# Editing a minibinder against a helical face of Inhibitor of growth protein

The surface covered by this binder is a helical face of the Inhibitor of growth protein from *Oikopleura dioica*. It combines hydrophobic side chains with acidic, basic and neutral polar ones. A 76-residue minibinder lies against it, using its second and third helices.

Target sequence: MASSEFYLDQFLKGVNSLPNELTGTLEQMTLLDGSIELEKQQAERIVTQFEMMSDRLTKNEKNDREKIIFEKMEKAAGNQDQKIEMAETINQKINEQIAQLDCFLAQYENELSVMDALEIGGSRRSQLTSNQKVTDMPVDPNEPTYCFCNRVAFGDMVGCDNPNCLIDWFHFDCVGLKRKPVGDWFCETCKCERKKKIKNKF

Starting binder: DDDDDRDDAALIFLLLADTLETAAENGDGSMSDIFAALRAAYEAASDDDDDDGFLVLFARVFFSVLDASTRRRRRR

A model of the two together, with the target as the first chain:
Amino acid sequence: MASSEFYLDQFLKGVNSLPNELTGTLEQMTLLDGSIELEKQQAERIVTQFEMMSDRLTKNEKNDREKIIFEKMEKAAGNQDQKIEMAETINQKINEQIAQLDCFLAQYENELSVMDALEIGGSRRSQLTSNQKVTDMPVDPNEPTYCFCNRVAFGDMVGCDNPNCLIDWFHFDCVGLKRKPVGDWFCETCKCERKKKIKNKF
Amino acid sequence: DDDDDRDDAALIFLLLADTLETAAENGDGSMSDIFAALRAAYEAASDDDDDDGFLVLFARVFFSVLDASTRRRRRR
């Protein structure tokens, strides 16, 4: 049985590629919508003109207009089918991501149940919690958490110099730092708010 | 209401169109198949003449079916 970390990694890989795939497909569907509407409008115009002036048209002219109407209808039907197929493909990709998330959640809940059973049943060995990533999780629900990742303090931490920062402390890895910054440091949220305030003031 | 074969063909075509519109709204079948079915019904009904009104009816029915297909909602 694969660990919850494996399923989470598989989910995150799919999520990273999904926005680009969806955007490209949705743009193509928008172009198809435009083509369908254009052909519908053109055919409706021809039908209206035909209805008004059919008594003044020769048989060849009537046949030509019939042919054009059928061509536009057939193209609109084909474009609609293509659009529907693209929507089904998007839905299938999203359902696959949901299934991967469900696999992660199921395995993660199982791992929590095993850890609770071991804690209730006796002493814990350091081997169960010796890995760095396992020690990132809160062991005591009353222990304070920090950063946008909402984990306890671990490793090197940096404080946001905005006195009104809602989070205040961040893990170096989460904000992409390798060493303590020189001078003032602001988290990404506070950087954005600071730029807005300066722009509005001036 | 039953004195003219033309009126009977138009009524039969409208009943078929209502069925196909429901099918399109429910996602039963492709629009290309629906177009082919409507075209076959039109060609069978128009053997009689230069029925200009029937072409107009056919075109408006098809675009009503196409609109119903656009209103289709995905359920899951």
């Amino acid at each position: 049985m694969a660990s919850s970390e494996f399923y989470l990694d598989q989910f995150l890989k799919g999520v990273n590629s999904l926005p680009n795939e969806l955007t490209g497909t949705l743009e193509q569907m928008t172009l198809l919508d435009g083509s369908i509407e254009l052909e519908k409008q053109q055919a409706e115009r021809i039908v209206t003109q035909f209805e008004m002036m059919s008594d003044r048209l020769t048989k060849n002219e009537k046949n030509d207009r019939e042919k054009i109407i059928f061509e536009k209808m057939e193209k609109a039907a084909g474009n609609q089918d293509q659009k529907i197929e693209m929507a089904e493909t998007i839905n299938q990709k999203i359902n696959e991501q949901i299934a991967q998330l469900d696999c992660f959640l199921a395995q993660y809940e199982n791992e929590l149940s095993v850890m609770d059973a071991l804690e209730i049943g006796g002493s814990r060995r350091s081997q169960l919690t010796s890995n760095q990533k396992v020690t990132d999780m809160p062991v005591d629900p009353n222990e304070p958490t920090y950063c946008f990742c909402n984990r306890v303090a671990f490793g090197d931490m940096v404080g946001c110099d905005n006195p009104n920062c809602l989070i205040d402390w961040f893990h170096f890895d989460c904000v992409g730092l390798k060493r303590k910054p020189v001078g003032d440091w602001f988290c990404e949220t506070c950087k954005c708010e600071r730029k807005k305030k300066i722009k509005n003031k001036f | 209401d039953d004195d003219d074969d033309r009126d009977d063909a138009a009524l039969i075509f409208l009943l078929l169109a209502d069925t196909l519109e429901t099918a399109a709204e429910n996602g039963d079948g492709s629009m290309s198949d629906i177009f082919a079915a409507l075209r076959a019904a039109y060609e069978a009904a128009s053997d009689d003449d230069d029925d200009d009104g029937f072409l107009v009816l056919f075109a408006r029915v098809f675009f009503s079916v196409l609109d119903a297909s656009t209103r289709r909602r995905r359920r899951r």

All structures here are predictions, and every binding outcome is computed from them rather than measured. Each design is made from, and compared with, the best so far, called the baseline. Edits always refer to binder residues.

## Design 1: D52I

Asp52, in binder helix 3, rests against the target's Phe50, Ser54 and Lys62. It hydrogen-bonds to Ser54 and forms a salt bridge with Lys62, though it also lies near the like-charged Asp55.

Isoleucine here is predicted to weaken binding. It touches only Ser54, and binder Ala59 loses its packing against target Val47. The lost polar bonds probably outweigh any relief from charge repulsion.

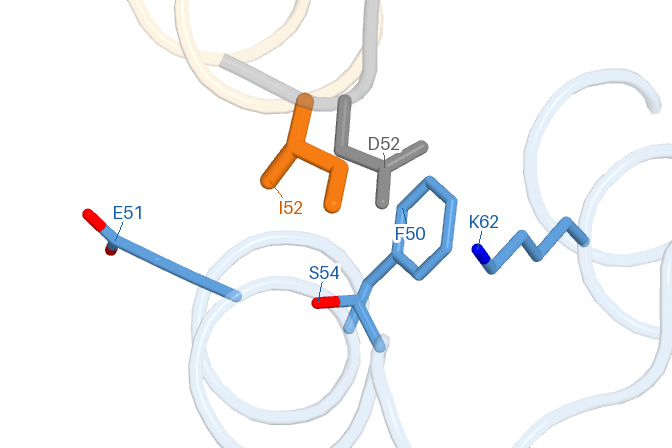
D52I beside target Phe50, Glu51, Ser54 and Lys62, with the old side chain gray, the new one orange and target residues blue. Here and below, any dashes link polar atoms that lie close in one sampled model; a bond that most other predictions lack is treated as absent in the text.

## Design 2: V56I

One turn along helix 3, Val56 contacts the target's Val47 and Glu51. The edit lengthens it by one carbon.

Predicted binding is essentially unchanged, so valine stays. Ile56 keeps both contacts and also reaches target Phe50. There seems to be room for the extra carbon but little reward for it.

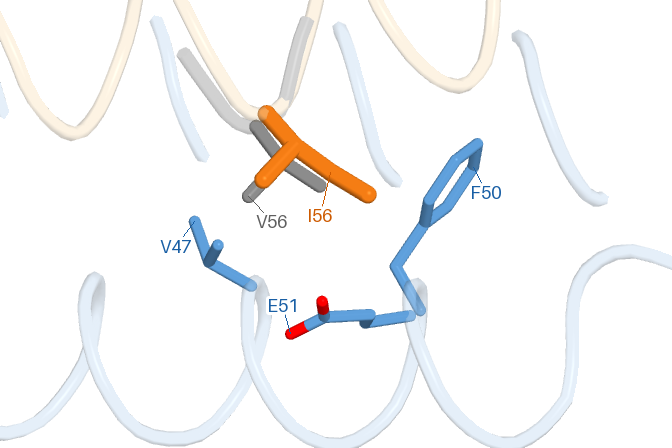
V56I with target Val47, Phe50 and Glu51.

## Design 3: M31V+L55F

Met31, in helix 2, lies against target Ala77 and Gln80, and its backbone hydrogen-bonds to Asp81. Leu55, in helix 3, touches target Phe50, Glu66 and Phe70.

The pair performs about like the baseline in silico and is not kept. Val31 preserves methionine's contacts, while Phe55 adds target Ile69. Binder Leu66 gains target Ile36, Lys40 and Ala76, but binder Tyr42 loses its hydrogen bond and packing with Glu66. These gains and losses may cancel, and the two edits cannot be judged separately.

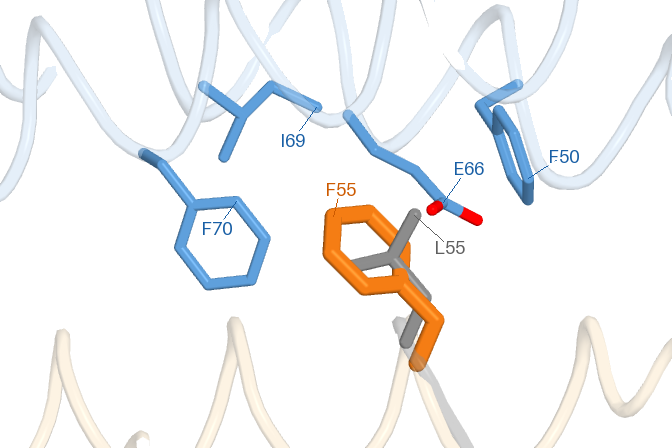
L55F among target Phe50, Glu66, Ile69 and Phe70.

## Design 4: S32T

Ser32, in helix 2, hydrogen-bonds to target Asp81 through both its backbone and its side chain. Threonine adds a methyl group next to the hydroxyl.

This is expected to neither help nor hurt, and the baseline stands. Thr32 makes both bonds, which suggests that the shared hydroxyl and backbone do the work.

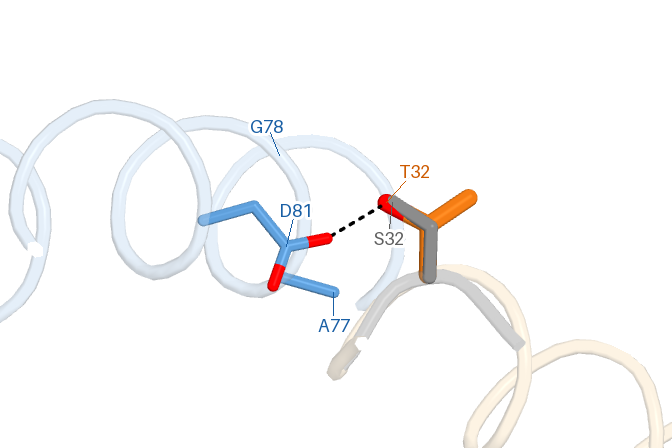
S32T near target Ala77, Gly78 and Asp81.

## Design 5: L55T

Leu55, which contacts the target's Phe50, Glu66 and Phe70, is exchanged for the smaller, polar threonine.

The result is expected to be a weaker binder. Thr55 still touches Phe50 and Glu66 and gains a hydrogen bond to the latter, but no longer reaches Phe70. The new bond apparently cannot replace hydrophobic contact with that ring.

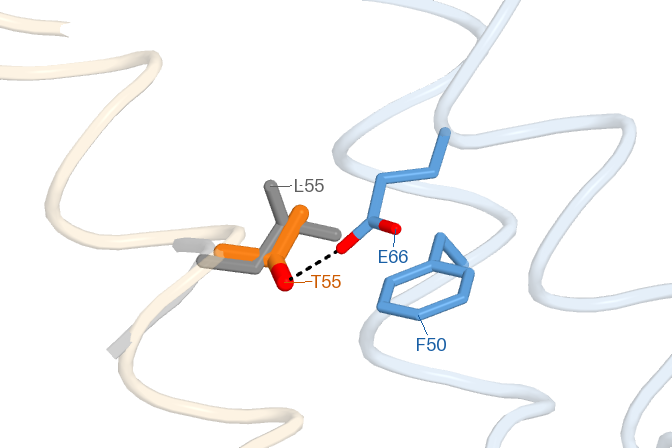
L55T with target Phe50 and Glu66, the old binder superimposed on the new pose.

## Design 6: T70S

Thr70, late in helix 3, hydrogen-bonds to target Gln80. Serine retains the hydroxyl and drops the methyl group.

Predicted binding stays about level, and threonine remains. Ser70 only grazes Gln80, so the original bond probably contributes little.

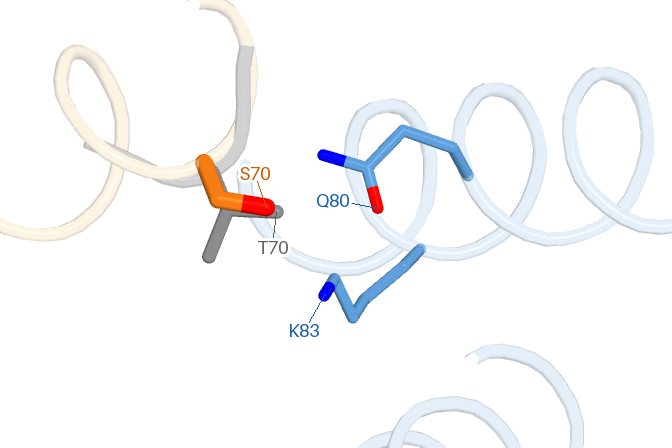
T70S near target Gln80 and Lys83.

## Design 7: L55E

Glutamate now takes the place of Leu55, amid the target's Phe50, Glu66 and Phe70.

Predicted binding is sharply reduced. The model cannot place this binder with confidence, so no new contacts can be described. A likely cause is that a carboxylate would be shielded from water by aromatic rings and repelled by Glu66. That fits the pattern at position 55, where phenylalanine is tolerated in a paired design and polar replacements fare worse.

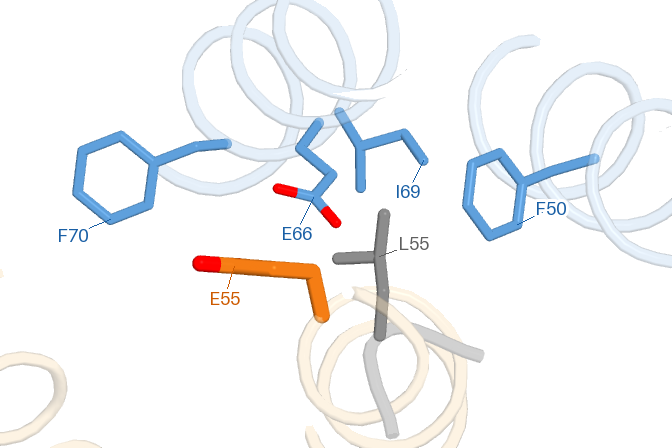
L55E with target Phe50, Glu66, Ile69 and Phe70.

## Design 8: Y42R+L66R

Tyr42, in helix 2, hydrogen-bonds to target Glu66 and lies against both it and Phe70. Leu66, in helix 3, contacts target Gln80. Both become arginine.

This design underperforms badly in silico and yields no reliable bound arrangement. Arg42 might pair with Glu66, but it gives up an aromatic ring beside Phe70, while Arg66 brings positive charge toward target Lys40. Either edit, or both, could be responsible.

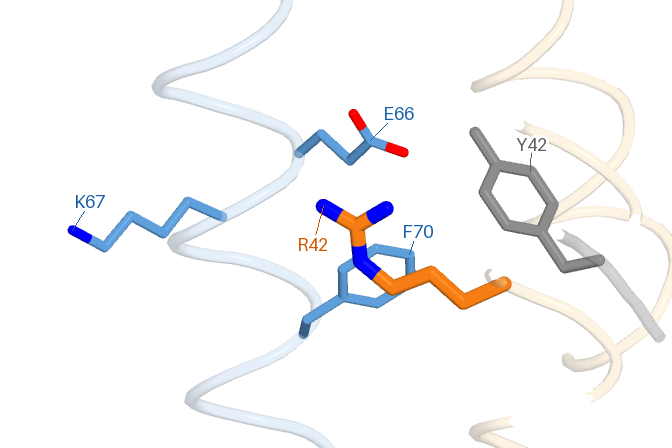
Y42R with target Glu66, Lys67 and Phe70, the variant superimposed on the earlier design's pose.

## Design 9: F35H+L66W

Phe35, in helix 2, covers the target's Phe70, Met73 and Glu74, and becomes histidine. Leu66, against target Gln80, becomes tryptophan.

The combination is expected to hurt greatly, and the position of the binder is again uncertain. Histidine offers a smaller, more polar ring to a largely hydrophobic patch, and tryptophan may be too bulky for its site. Since this design and the last each carry a second edit, neither proves that leucine is required at position 66.

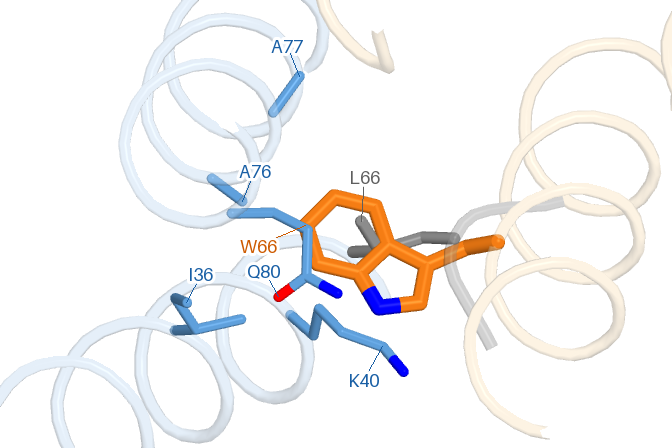
L66W with target Ile36, Lys40, Ala76, Ala77 and Gln80.

## Design 10: R39H

Arg39, in helix 2, lies against the ring of target Phe70. The edit substitutes histidine.

Predicted binding shows no real change, and arginine is retained. His39 also contacts Phe70, and binder Arg73 picks up a contact with target Lys83. Both arginine and histidine end in flat, polar groups that can lie against an aromatic ring, which may explain their similar behavior.

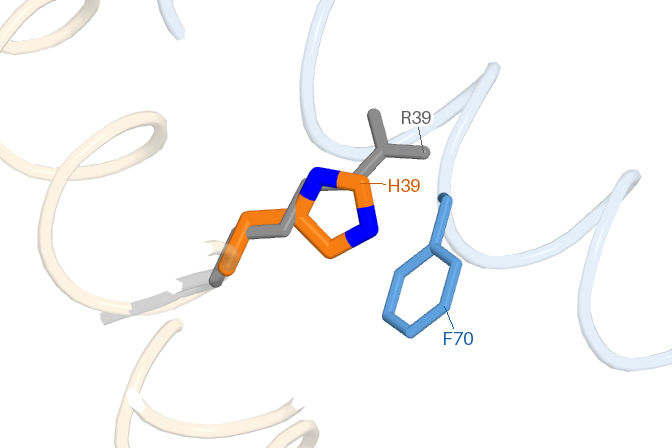
R39H beside target Phe70.

## Design 11: M31Q

Met31 touches target Ala77 and Gln80 and bonds to Asp81 through its backbone. Glutamine is similar in length but ends in a polar amide.

This design is expected to be a weaker binder. Gln31 keeps all those contacts and even packs against Asp81, so the contacts alone do not explain the decline. Partly burying an amide may be costly, consistent with the tolerance of nonpolar valine in Design 3.

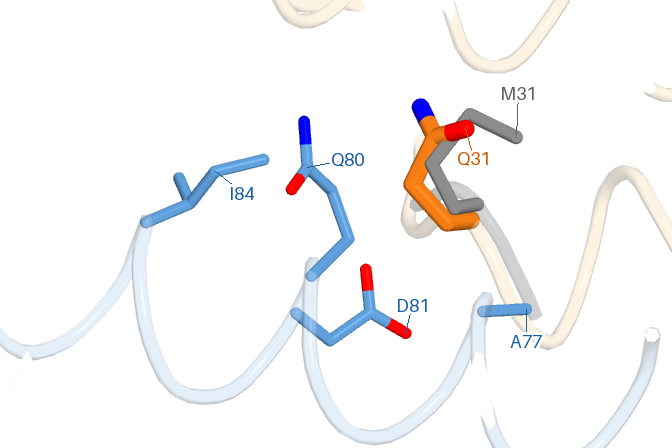
M31Q with target Ala77, Gln80, Asp81 and Ile84.

## Design 12: G29I+F35Y

Gly29, in the loop before helix 2, has no persistent contact with the target. Phe35 lies over target Phe70, Met73 and Glu74.

Together the edits are predicted to strengthen binding, and both enter the baseline. Tyr35 still packs against Met73 and Glu74, while its contact with Phe70 becomes a hydrogen bond to that residue's backbone. Ile29, like glycine, makes no lasting target contact. The added hydroxyl offers a plausible explanation, but isoleucine could also restrain the loop, and no design separates the two.

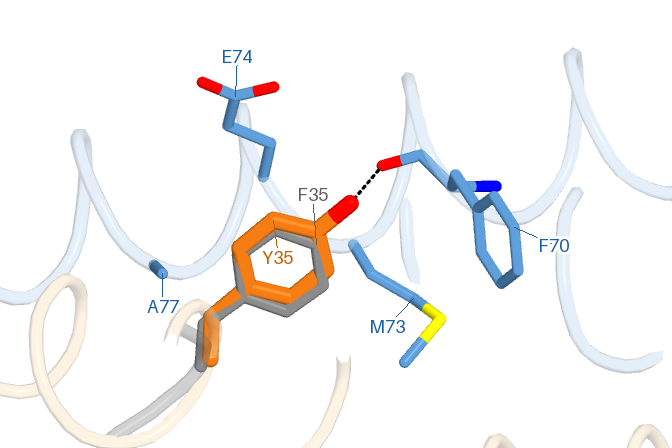
F35Y with target Phe70, Met73, Glu74 and Ala77.

## Design 13: A45L

Ala45, in helix 2, makes no sustained contact with the target. Leucine gives this position more hydrophobic bulk.

Predicted binding is improved, and the baseline now carries G29I+F35Y+A45L. Leu45 does not engage the target either, so interface contacts cannot account for the gain. It may improve packing within the binder and steady the helices that form the binding face.

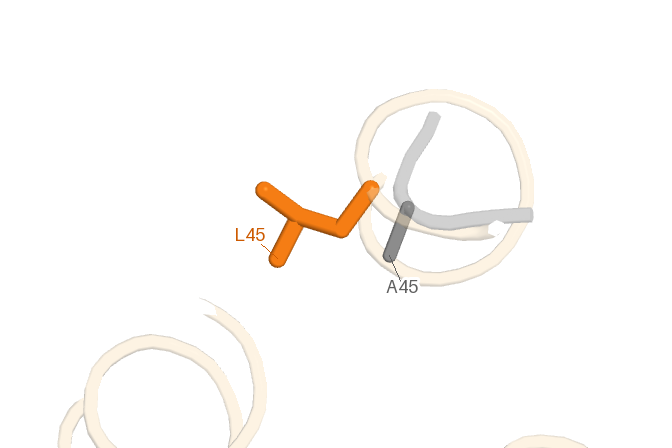
A45L, with no target residue close enough to be drawn.

## Design 14: S69N

Ser69, in helix 3, hydrogen-bonds to target Gln80. Asparagine replaces its hydroxyl with an amide.

The design roughly matches the baseline in silico and is set aside. Asn69 keeps the bond, so either polar group seems adequate. Elsewhere, binder Leu14 touches target Phe202, and binder Asp18 contacts target Ile198 and forms a salt bridge with Arg194. These additions near the target's C-terminus bring no evident benefit.

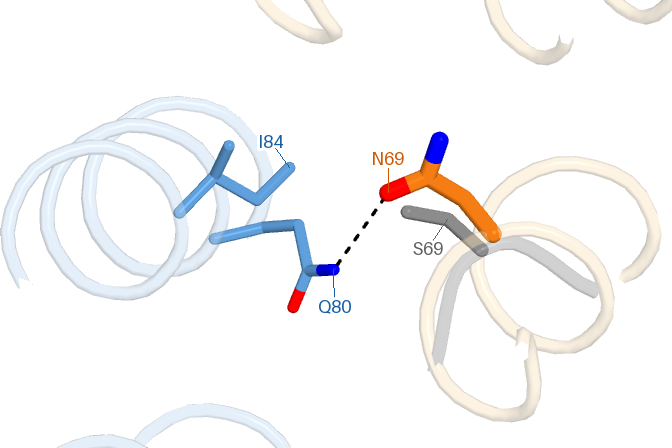
S69N with target Gln80 and Ile84, the old binder superimposed on the new pose.

## Design 15: S32T+A59T

Ser32 bonds to target Asp81 by backbone and side chain. Ala59, in helix 3, only brushes target Val47, Ile69 and Met73 in this baseline.

The two threonines leave predicted binding about where it was, and neither is adopted. Thr32 preserves its bonds, and Thr59 packs against all three neighbors. Binder Leu66 gains target Ala76 and binder Thr70 regains a bond to Gln80, while binder Asp52 loses packing with Lys62. Closer contact at position 59 may be offset by placing a hydroxyl among hydrophobic side chains.

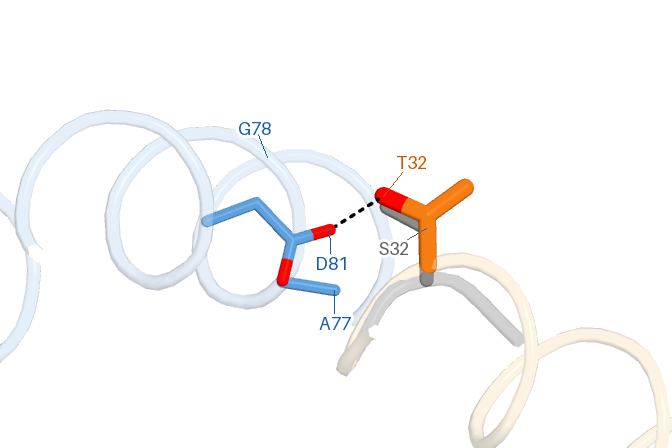
S32T with target Ala77, Gly78 and Asp81, the old binder superimposed on the new pose.

## Design 16: R39L

Arg39, resting on target Phe70, is replaced by the nonpolar leucine.

The edit is expected to hurt, so arginine stays. Leu39 still contacts Phe70, and binder Thr70 gains a hydrogen bond to target Gln80, which leaves the decline unexplained by contacts. Given that histidine is tolerated, this site may prefer a flat, polar group to a branched aliphatic one.

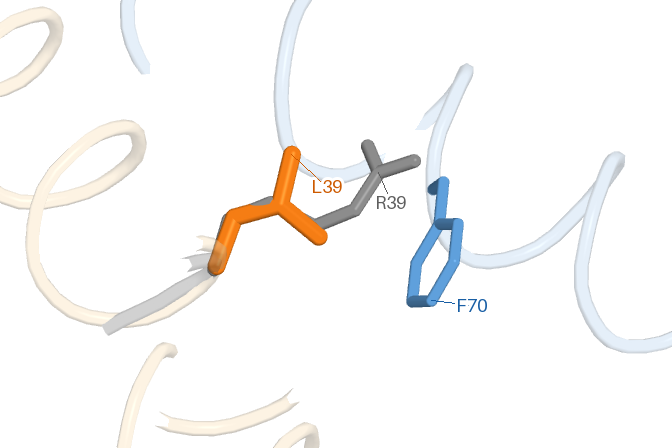
R39L with target Phe70, the old binder superimposed on the new pose.

## Design 17: S30T

Ser30, in the loop before helix 2, makes only glancing contact with target Asp81. The edit adds a methyl group.

Predicted binding is much the same, and the baseline is kept. Thr30 packs against Asp81, but a small nonpolar contact with an acidic residue is probably worth little.

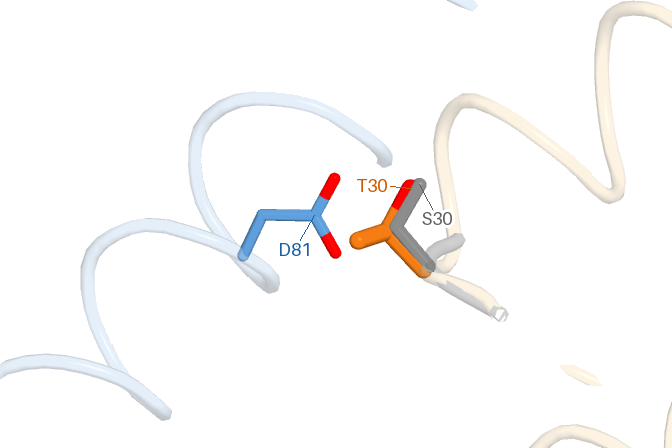
S30T beside target Asp81, the old binder superimposed on the new pose.

## The resulting binder

The best design is Design 13, carrying G29I+F35Y+A45L. It far outperforms the starting binder in silico, and its interface is predicted with confidence.

Final sequence: DDDDDRDDAALIFLLLADTLETAAENGDISMSDIYAALRAAYEALSDDDDDDGFLVLFARVFFSVLDASTRRRRRR

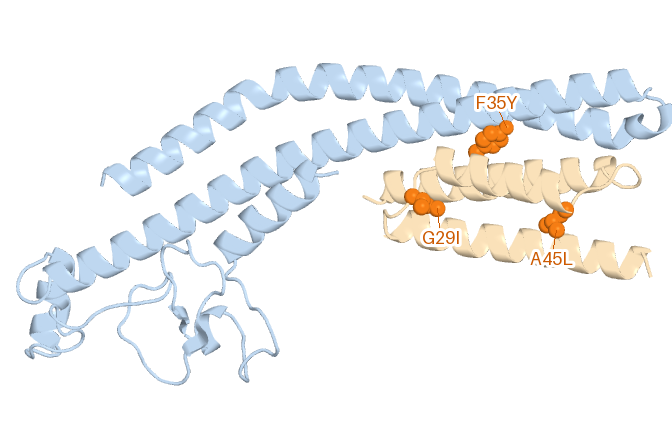
The whole final complex, with the target pale blue, the binder pale orange and side chains that differ from the start as orange spheres.

## What this target wants from a binder

The predictions favor hydrophobic cover for the target's Val47, Phe50, Phe70 and Met73. Binder Leu55 and Val56 supply part of it, along with Phe58, Phe62 and Phe63, which are never varied here. Position 55 appears to need a sizable nonpolar side chain, and position 31 also leans nonpolar. Tyrosine at 35 combines packing with a bond to the target backbone, although its predicted benefit is seen only alongside Ile29. Away from the interface, leucine is favored over alanine at 45.

Around this center, the models favor matched polar groups: aspartate at 52 for target Lys62, serine or threonine at 32 for Asp81, serine or asparagine at 69 for Gln80, and arginine or histidine at 39 against Phe70. Binder Tyr42 bonds to target Glu66, and the untested Arg60 and Asp67 form salt bridges with target Glu51 and Lys40.

The predictions argue against polar or acidic residues at 55, glutamine at 31, isoleucine at 52 and leucine at 39, and strongly against the pairs Y42R+L66R and F35H+L66W. Extra contacts alone often leave predicted binding unchanged, so the better guide is whether a side chain's chemistry suits the surface it covers.